# Reading a binder's grip on HPr, one mutation at a time

## The surface the binder covers

The target is the phosphocarrier protein HPr, a small bacterial protein that relays phosphate during sugar uptake. The binder is an antibody Fv, a VH paired with a VL, numbered sequentially along each chain. Structures and outcomes here are computed, not measured: every effect rests on how a structure prediction model scores the interface.

Target HPr: MYEIKDPLGLHARPSSVIFMEARKYSCSIEAQWESDKADCKSLLAIMGLGAKRGSIIRFRFDGEDEDAAVTGLRTVLEEM

Starting design: VH: QVQLVQSGAEVKKPGESVKVSCKASGYTFTTYSNHWVRQAPGQGLEWMGWILTLVGYAQYNEKFKGRVTITADKSTSTAYMELSSLRSEDTAVYYCARERLIDYYWGQGTTVTVSS VL: DIQMTQSPSSLSASVGDRVTITCKASQNINEFLAWYQQKPGKAPKLLISSADILQSGVPSRFSGSGSGTDFTLTISSLQPEDFATYFCQQLSSAPFTFGQGTKVEIK

The two are predicted to dock like this:
């Protein structure tokens, strides 16, 4: 189980980036902005967070491939 | 310039295994996923699996369950696909492709022929 | 597994024709669909990502549209180099399946 702190808001389509990468993994992936939470395997849920440029988004991973999911998501978000 | 250069054509007998290599150059290997896709003669494309090259996590199409292994060697920037227990219907061109956020670049393909 | 069905399976057209190819997913894939062109003996070439994003170096006569389950690739004025087979691929959920292909032949 992991928490990742990653500022978002510099990319035109951050919700799509999170969704496209998260769907590759079997573990659960939850994004949190302040008190709001979203299942990263639901594009609509991620879009509903309302996070903006400069937001700090935390991710919770839970499942067998959680370490791979952490690495994969960091790679796409940091390379953006 | 980006290149994916695959190993040469292979002729195999049923029951044998084949291992195809895919050497990457012109980009940072560990920041892309690698996918493997095959195409039987006169047929469509079939997704076989993918690997997260940085850590070696792979996921497979269940159709190939237990017969396919995908690996990556970061030191040589090379991905591999091994298919075991070959059958005549495994005769196909095997492609590697790098991918990031639906941005695909394909290797030239490797022909594998399985015949008695 | 998500089934991808292309229509038509083949078509004959003349240079200058407008060509439309459709792809239907068995369930919602949002915008996560790619279009490829493949010529005999060659690897597939990515034309369009995310349903409607034209790839660098691809002529503007190619366009894509759609979301959800119904997608269209359009060639506004067919050129001699466009005679090829075209495939869609869904990228929403593994296994990342392809349509069966549409062969565009010269009339």
């Amino acid at each position: 189980m992991y928490e990742i702190k990653d500022p978002l808001g510099l990319h035109a389509r951050p919700s799509s980036v999170i969704f496209m990468e998260a769907r590759k993994y079997s573990c659960s992936i939850e994004a949190q902005w302040e008190s709001d939470k979203a299942d990263c395997k639901s594009l609509l849920a991620i879009m509903g967070l309302g996070a903006k440029r400069g937001s700090i988004i935390r991710f919770r991973f839970d499942g067998e491939d959680e370490d791979a999911a952490v690495t994969g998501l960091r790679t796409v978000l940091e390379e953006m | 310039q980006v290149q994916l250069v695959q190993s040469g054509a292979e002729v195999k007998k049923p029951g044998e295994s084949v291992k195809v290599s895919c050497k990457a150059s012109g980009y940072t290997f560990t920041t892309y996923s690698n996918h493997w896709v095959r195409q039987a003669p006169g047929q469509g494309l079939e997704w076989m699996g993918w690997i997260l090259t940085l850590v070696g996590y792979a996921q497979y199409n269940e159709k190939f369950k237990g017969r396919v292994t995908i690996t990556a060697d970061k030191s040589t920037s090379t991905a591999y696909m091994e298919l075991s227990s070959l059958r005549s219907e495994d005769t196909a061109v095997y492609y590697c492709a790098r991918e990031r956020l639906i941005d695909y670049y394909w290797g030239q393909g490797t022909t594998v022929t399985v015949s008695s | 597994d998500i089934q991808m069905t292309q229509s038509p399976s083949s078509l004959s057209a003349s240079v200058g024709d407008r060509v439309t190819i459709t792809c239907k997913a068995s369930q919602n894939i949002n915008e996560f669909l790619a279009w490829y062109q493949q010529k005999p003996g060659k690897a597939p070439k990515l034309l369009i990502s995310s349903a409607d994003i034209l790839q660098s170096g691809v002529p503007s006569r190619f366009s894509g549209s759609g979301s959800g389950t119904d997608f269209t690739l359009t060639i506004s004025s067919l050129q001699p180099e466009d005679f090829a087979t075209y495939f869609c691929q869904q990228l929403s959920s593994a296994p990342f399946t392809f349509g069966q292909g549409t062969k565009v032949e010269i009339k």

The binder covers a mostly helical face of HPr. At its middle lie greasy target residues, Val17, Phe19 and Met20, ringed by the charged Arg23, Lys24 and Glu79. VH reaches across to Tyr25, Asp65, Ala68 and Thr71, while VL covers Ser16, Phe19 and Leu43. The starting design is the first baseline.

## VH CDR2 and VL CDR1

Problem (trial 1): VH Thr31→Leu + Val55→Leu + Tyr57→Gly changes three residues on the VH side. Thr31 only skims the target's Thr75 and Glu79. Val55 rests on Ala68 and Thr71, and Tyr57 covers Tyr25, Asp65 and Ala68 while hydrogen bonding to Asp65. Does predicted binding drop?

Solution: Yes, it drops a long way, and the baseline stays. The model offers no trustworthy placement for the variant, so there are no new contacts to read. One likely factor is Gly57, which has no side chain to replace the tyrosine's ring and hydrogen bond.

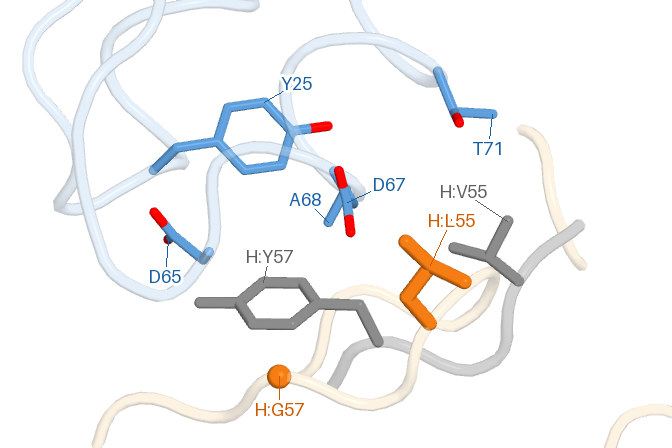
VH Val55→Leu and Tyr57→Gly near target Tyr25, Asp65, Ala68 and Thr71, with old side chains in gray, new ones in orange and the target's residues in blue. The close-ups each come from a single predicted structure, whose polar contacts are dashed; some don't hold up in repeat predictions, and the text doesn't count them.

Problem (trial 2): VL Glu31→Asp keeps the negative charge but shortens the side chain. Glu31 hydrogen bonds to the target's Ser16. In the computational model, does the mutation tighten or loosen the complex?

Solution: It loosens the modelled complex, and the baseline is unchanged. Again the model settles on no reliable pose. In this arrangement, the shorter acid may not reach Ser16 as well.

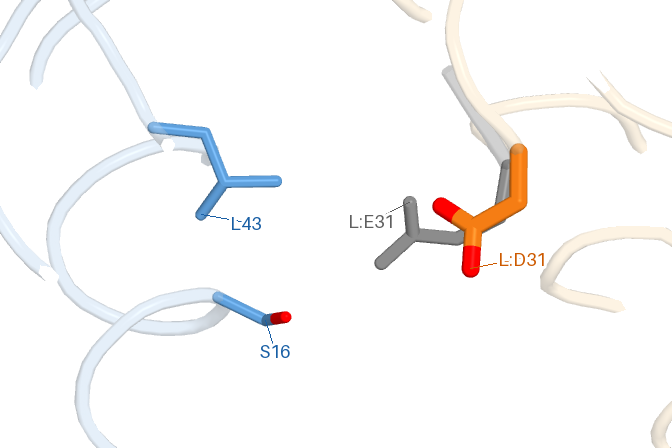
VL Glu31→Asp beside target Ser16 and Leu43, with the variant laid onto the earlier design's pose.

## The CDR3 loops and VH Leu52

Problem (trial 3): VH Leu101→Pro + VL Ser92→Ile + VL Ser93→Arg touches both CDR3 loops. Leu101 nestles against the target's Val17, Met20 and Val76. Ser92 hydrogen bonds to Arg23 through its backbone, and Ser93 sits just within reach of Arg23. Would this variant bind any differently from the baseline?

Solution: Yes, more weakly by prediction, so the baseline stands. No dependable pose emerges, and the trio cannot be untangled. Pro101, smaller and stiffer than leucine, or Arg93, which shares its charge with Arg23, could be to blame.

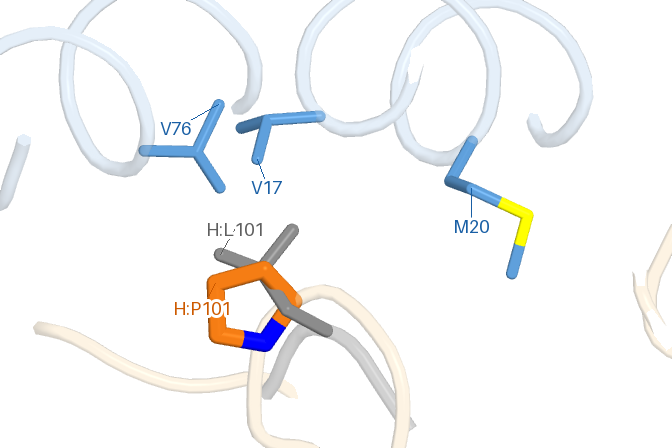
VH Leu101→Pro facing target Val17, Met20 and Val76.

Problem (trial 4): VH Leu52→Lys puts a positive charge where a greasy side chain lies over the target's Ala68, Thr71 and Gly72. Is it a gain or a loss for binding?

Solution: Seemingly a loss, and the model expects a large one. The baseline holds, and the variant's pose is too uncertain to interpret. Lysine's charge probably finds little to pair with on the largely uncharged patch that leucine covered.

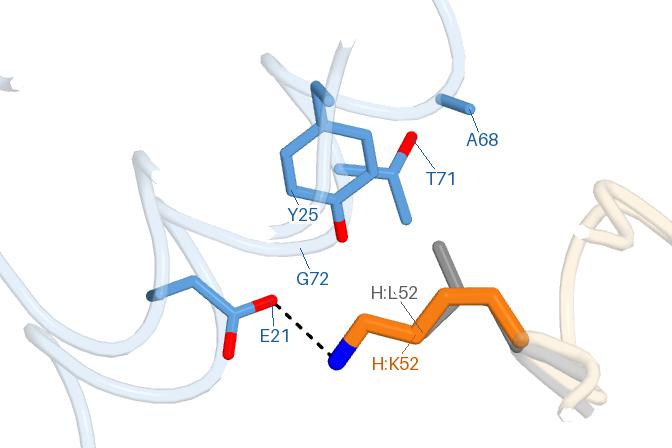
VH Leu52→Lys near target Glu21, Tyr25, Ala68, Thr71 and Gly72.

## Around Lys24 and Phe19

Problem (trial 5): VH Ser33→Asp + VL Phe32→Leu + VL Ser92→Ile combines a new charge with two changes in greasy character. Ser33 sits at the margin of the target's Lys24. Phe32 covers Phe19, Met20 and Leu43, and Ser92 offers its backbone hydrogen bond to Arg23. Does predicted binding drop?

Solution: No, it climbs, and this variant becomes the baseline. Asp33 forms a salt bridge with Lys24. Leu32 keeps Phe19 and Met20 but gives up Leu43, while Ile92 gains Phe19 and keeps the backbone bond. The pose also shifts, moving VH Leu52 from Ala68 and Thr71 onto Lys24. Opposite charges at Asp33 and Lys24 plausibly help, though the trial cannot divide the credit.

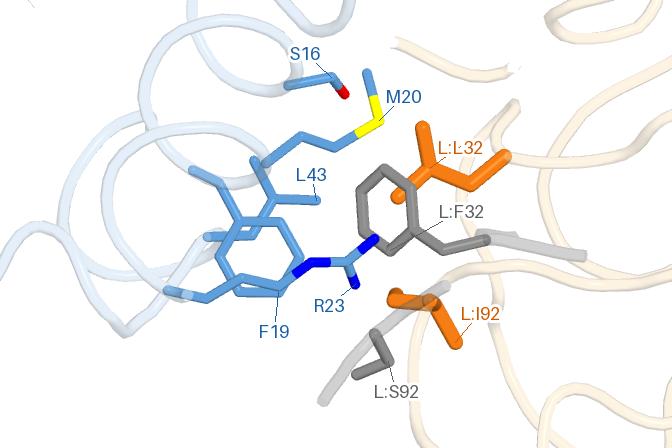
VL Phe32→Leu and Ser92→Ile around target Ser16, Phe19, Met20, Arg23 and Leu43.

Problem (trial 6): VH Tyr104→Leu swaps a residue that has no steady contact with the target. In the model, does the complex tighten or loosen?

Solution: It loosens, so the baseline is kept. Leu104 makes no steady target contact either, and the contacts leave the predicted loss unexplained.

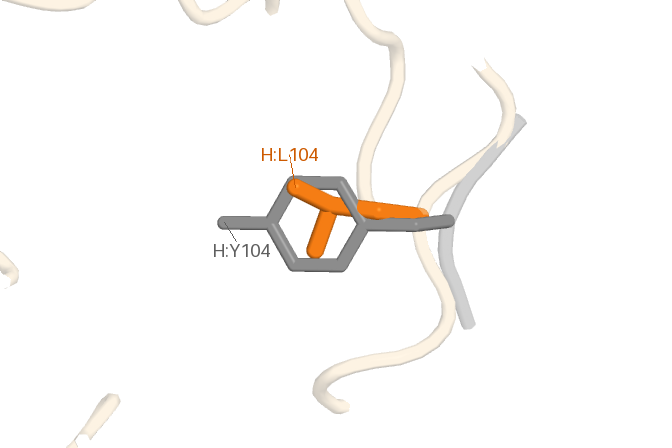
VH Tyr104→Leu, with the old binder laid onto the new pose and no target residue close enough to be drawn.

Problem (trial 7): VH Leu52→Asn + VL Asn30→Asp + VL Ser93→Gly changes three sites at once. Leu52 now lies on the target's Lys24, Asn30 on Leu43, and Ser93 hovers near Arg23. Would the binder hold the target any differently?

Solution: Yes, more weakly by prediction, and the baseline remains. Asn52 hydrogen bonds to Tyr25, but Asp30 loses Leu43 and merely grazes Phe19, and Gly93 has no steady contact. The pose shifts, costing VL Leu91 its backbone bond to Arg23. It also brings VH Asp33 near the target's Glu21, where two negative charges may repel. No single mutation can be blamed.

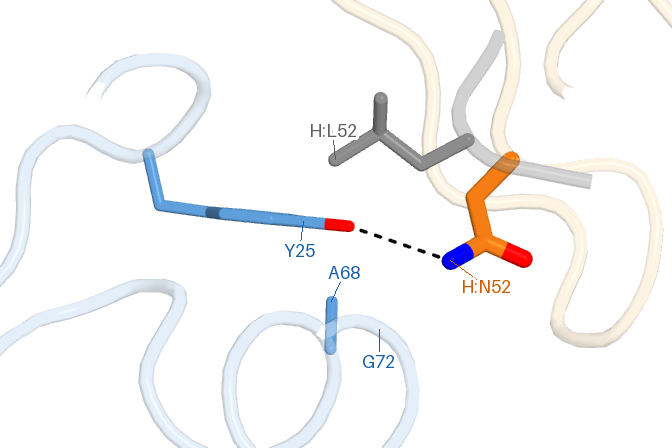
VH Leu52→Asn near target Tyr25, Ala68 and Gly72, with the old binder laid onto the new pose.

## The Ser16 corner

Problem (trial 8): VH Val55→Thr + VH Tyr104→Leu + VL Glu31→Asp revisits two earlier mutations in the shifted pose. Val55 rests on the target's Tyr25, Tyr104 has no steady partner, and Glu31 hydrogen bonds to Ser16. Is this a gain or a loss?

Solution: Seemingly a gain, and the variant becomes the baseline. Asp31 keeps Ser16 and adds a salt bridge with the target's Arg13. Thr55 is left only near Lys24, and Leu104 still touches nothing steadily. The new charge pairing is a reasonable explanation for the predicted gain, but the trio was not separated.

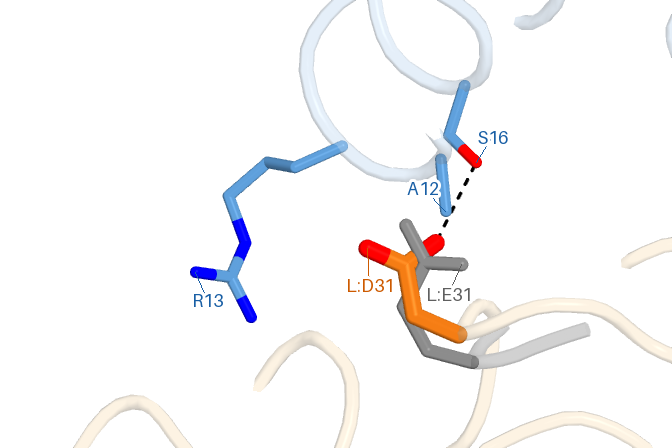
VL Glu31→Asp beside target Ala12, Arg13 and Ser16.

Problem (trial 9): VL Asn30→Asp + Asp52→Ser + Ile92→Phe alters three VL loops. Asn30 hydrogen bonds to the target's Ser16 and covers Leu43. Asp52 forms a salt bridge with Arg13, and Ile92 lies on Phe19 while its backbone bonds to Arg23. Does predicted binding drop?

Solution: Yes, sharply, and the baseline stays. The model gives no pose worth reading. Ser52 has no charge to pair with Arg13, which may contribute, but the three effects are mixed.

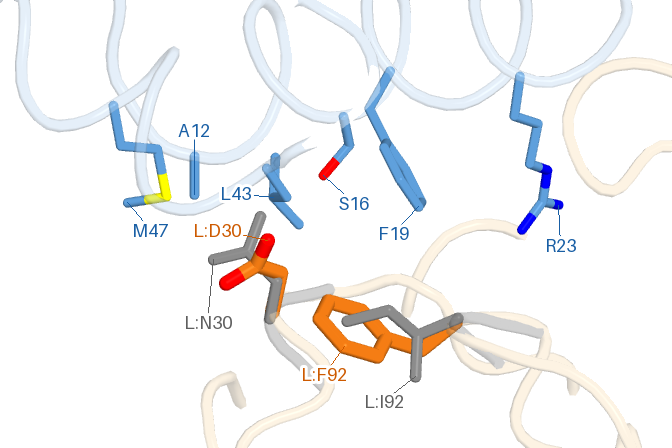
VL Asn30→Asp and Ile92→Phe near target Ser16, Phe19, Arg23, Leu43 and Met47, with the variant laid onto the earlier design's pose.

## The Glu79 end

Problem (trial 10): VH Trp50→Phe + Leu54→Tyr + Arg100→Thr spans CDR2 and CDR3. Trp50 lies close to the target's Arg23, Leu54 approaches Tyr25, and Arg100 forms a salt bridge with Glu79. Does the modelled complex tighten or loosen?

Solution: It loosens greatly, leaving the baseline in place. No pose can be trusted here. Thr100 cannot form a salt bridge with Glu79, a plausible part of the predicted loss.

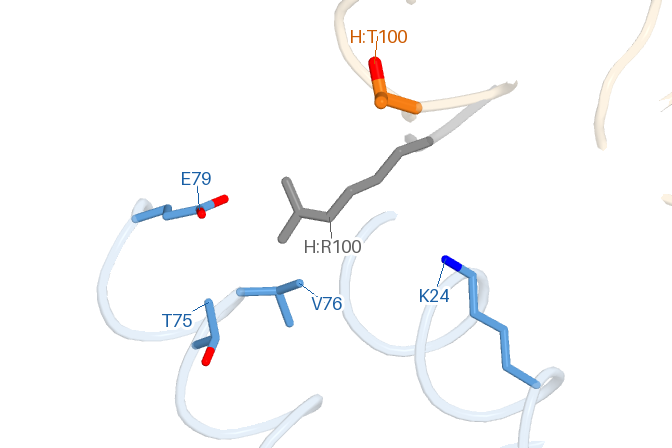
VH Arg100→Thr near target Lys24, Thr75, Val76 and Glu79, with the variant laid onto the earlier design's pose.

## The Met20 and Phe19 patch

Problem (trial 11): VL Asp31→Glu + Leu91→Tyr + Ile92→Thr reworks VL contacts. Asp31 pairs with the target's Arg13 and Ser16. Leu91 and Ile92 both hydrogen bond to Arg23 through their backbones, and Ile92 also covers Phe19. Would the binder hold the target any differently?

Solution: Yes, far more weakly by prediction, so the baseline stands. Glu31 loses its steady contacts. Tyr91 gains Met20, but VH Ile102 and VL Leu32 lose it. Both backbone bonds to Arg23 survive, yet Thr92 no longer covers Phe19. The lost charge pairing with Arg13 may matter, alongside the other changes.

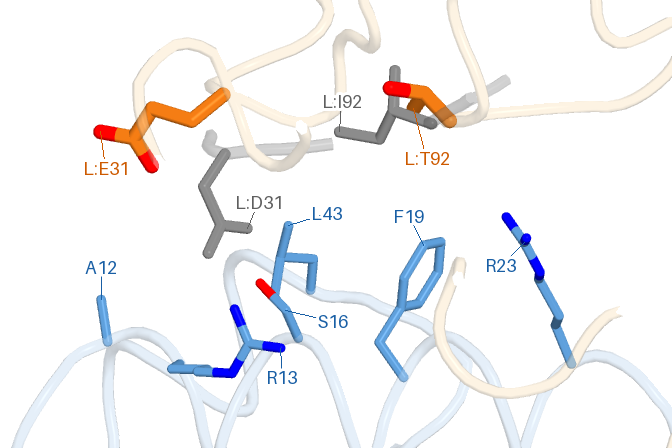
VL Asp31→Glu and Ile92→Thr around target Arg13, Ser16, Phe19, Arg23 and Leu43.

Problem (trial 12): VH Ile102→Leu + VL Leu91→Tyr + VL Ile92→Ala changes the same patch from both chains. Ile102 rests on the target's Met20, Leu91 has its backbone bond to Arg23, and Ile92 combines that bond with cover over Phe19. Gain or loss?

Solution: Seemingly a loss, and the baseline is retained. Tyr91 reaches Met20, but Leu102 hardly does, and VL Leu32 loses it. Ala92 keeps only its backbone bond, and the unchanged Asp31 loses both Arg13 and Ser16. Alanine's small side chain probably covers Phe19 poorly, though this is only one of several changes.

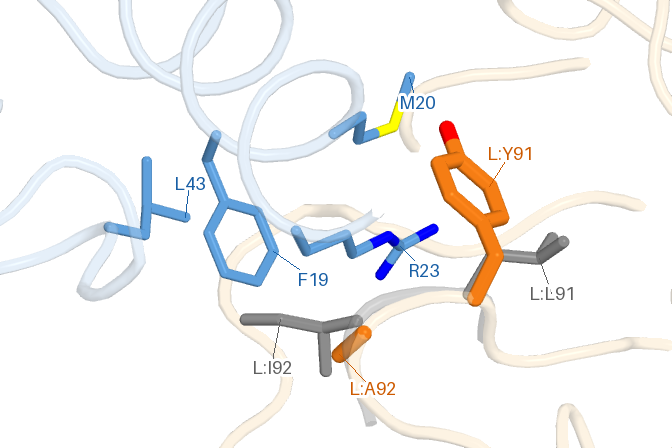
VL Leu91→Tyr and Ile92→Ala near target Phe19, Met20, Arg23 and Leu43.

Problem (trial 13): VH Leu101→Tyr + VL Leu91→Val + VL Ile92→Phe keeps all three sites nonpolar or aromatic. Leu101 covers the target's Met20 and Val76. Leu91 and Ile92 retain their backbone bonds to Arg23, with Ile92 also on Phe19. Does predicted binding drop?

Solution: Yes, by a wide margin, and the baseline is unchanged. Tyr101 trades Val76 for Val17, while Val91 and Phe92 preserve the listed contacts of the residues they replace. So modest a change in contacts does not explain so large a predicted loss.

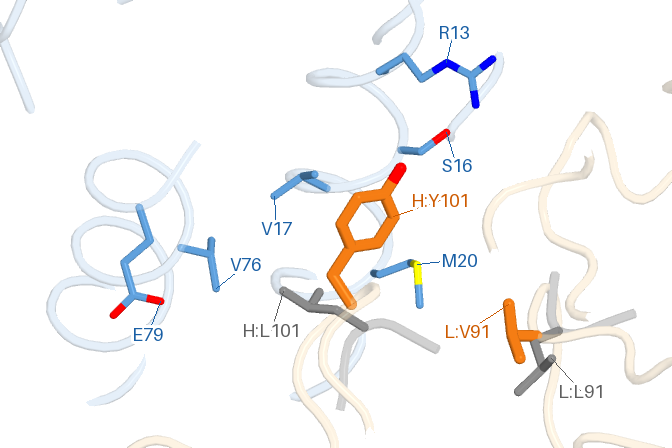
VH Leu101→Tyr and VL Leu91→Val near target Val17, Met20, Val76 and Glu79.

## The Lys24 and Arg23 edge

Problem (trial 14): VH Leu52→Asn tests this mutation alone. Leu52 lies against the target's Lys24. Does the modelled complex tighten or loosen?

Solution: It tightens, and the variant becomes the baseline. Asn52's side chain hydrogen bonds to the backbone of Lys24, a polar contact leucine cannot make and a likely source of the gain. VH Trp50 also settles on Arg23 and Thr55 on Tyr25, while VL Ser50 and Ile53 lose contacts with Arg13.

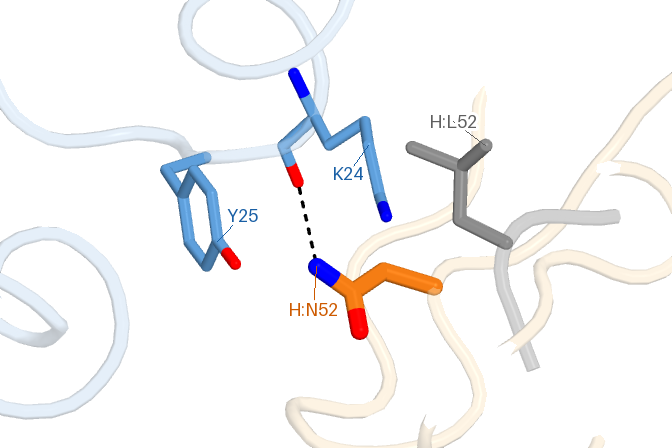
VH Leu52→Asn beside target Lys24 and Tyr25.

Problem (trial 15): VL Leu91→Asn replaces a greasy side chain with a polar one. Leu91's listed contact is its backbone hydrogen bond to the target's Arg23. Would the binder hold the target any differently?

Solution: Yes, much more weakly by prediction, so the baseline stays. The model finds no convincing pose. Since asparagine also has a backbone, the listed contact alone does not explain the loss.

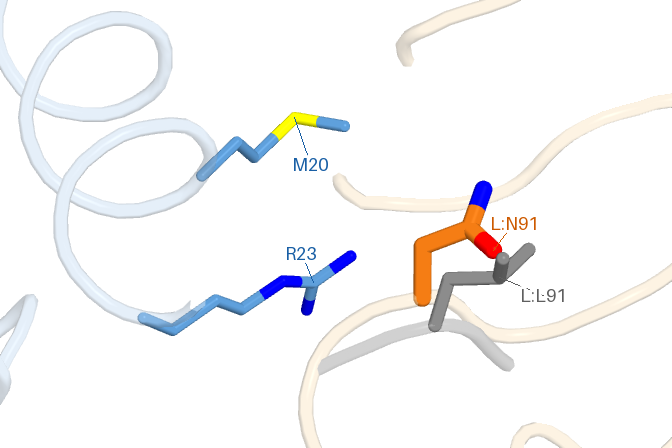
VL Leu91→Asn near target Met20 and Arg23.

## The finished interface

The overall best is the variant from trial 14, predicted to bind far better than the starting design. It carries VH Ser33→Asp + Leu52→Asn + Val55→Thr + Tyr104→Leu and VL Glu31→Asp + Phe32→Leu + Ser92→Ile.

Final design: VH: QVQLVQSGAEVKKPGESVKVSCKASGYTFTTYDNHWVRQAPGQGLEWMGWINTLTGYAQYNEKFKGRVTITADKSTSTAYMELSSLRSEDTAVYYCARERLIDLYWGQGTTVTVSS VL: DIQMTQSPSSLSASVGDRVTITCKASQNINDLLAWYQQKPGKAPKLLISSADILQSGVPSRFSGSGSGTDFTLTISSLQPEDFATYFCQQLISAPFTFGQGTKVEIK

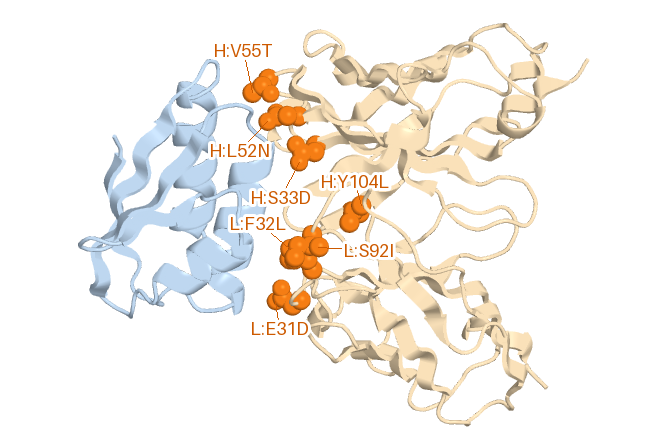
The whole final complex, with the target in pale blue, the binder in pale orange and the side chains that differ from the start as orange spheres.

## What this target wants from a binder

The predictions favor acids facing HPr's basic residues: VH Asp33 at Lys24, and VL Asp31 and Asp52 at Arg13. VH Arg100 supplies the opposite charge for Glu79. These pairings make chemical sense, but each was tested only alongside other mutations.

VH position 52 gives the clearest lesson. Asparagine alone is predicted to help in the later pose, while lysine alone is strongly disfavored in the starting one. Asparagine also appears in a losing trio, so its benefit seems to depend on context.

Over Phe19 and Met20, the predictions favor greasy side chains: VH Leu101 and Ile102, with VL Leu32 and Ile92. Threonine, alanine and phenylalanine at VL 92 all appear in losing combinations, so shape may matter as well as greasiness, though none was tested alone. VL Leu91 is best left in place: asparagine fails there by itself, and tyrosine and valine fare no better in company.

Finally, the predictions advise against stripping VH Tyr57 to glycine, or assuming that a mutation will behave the same after the pose has moved.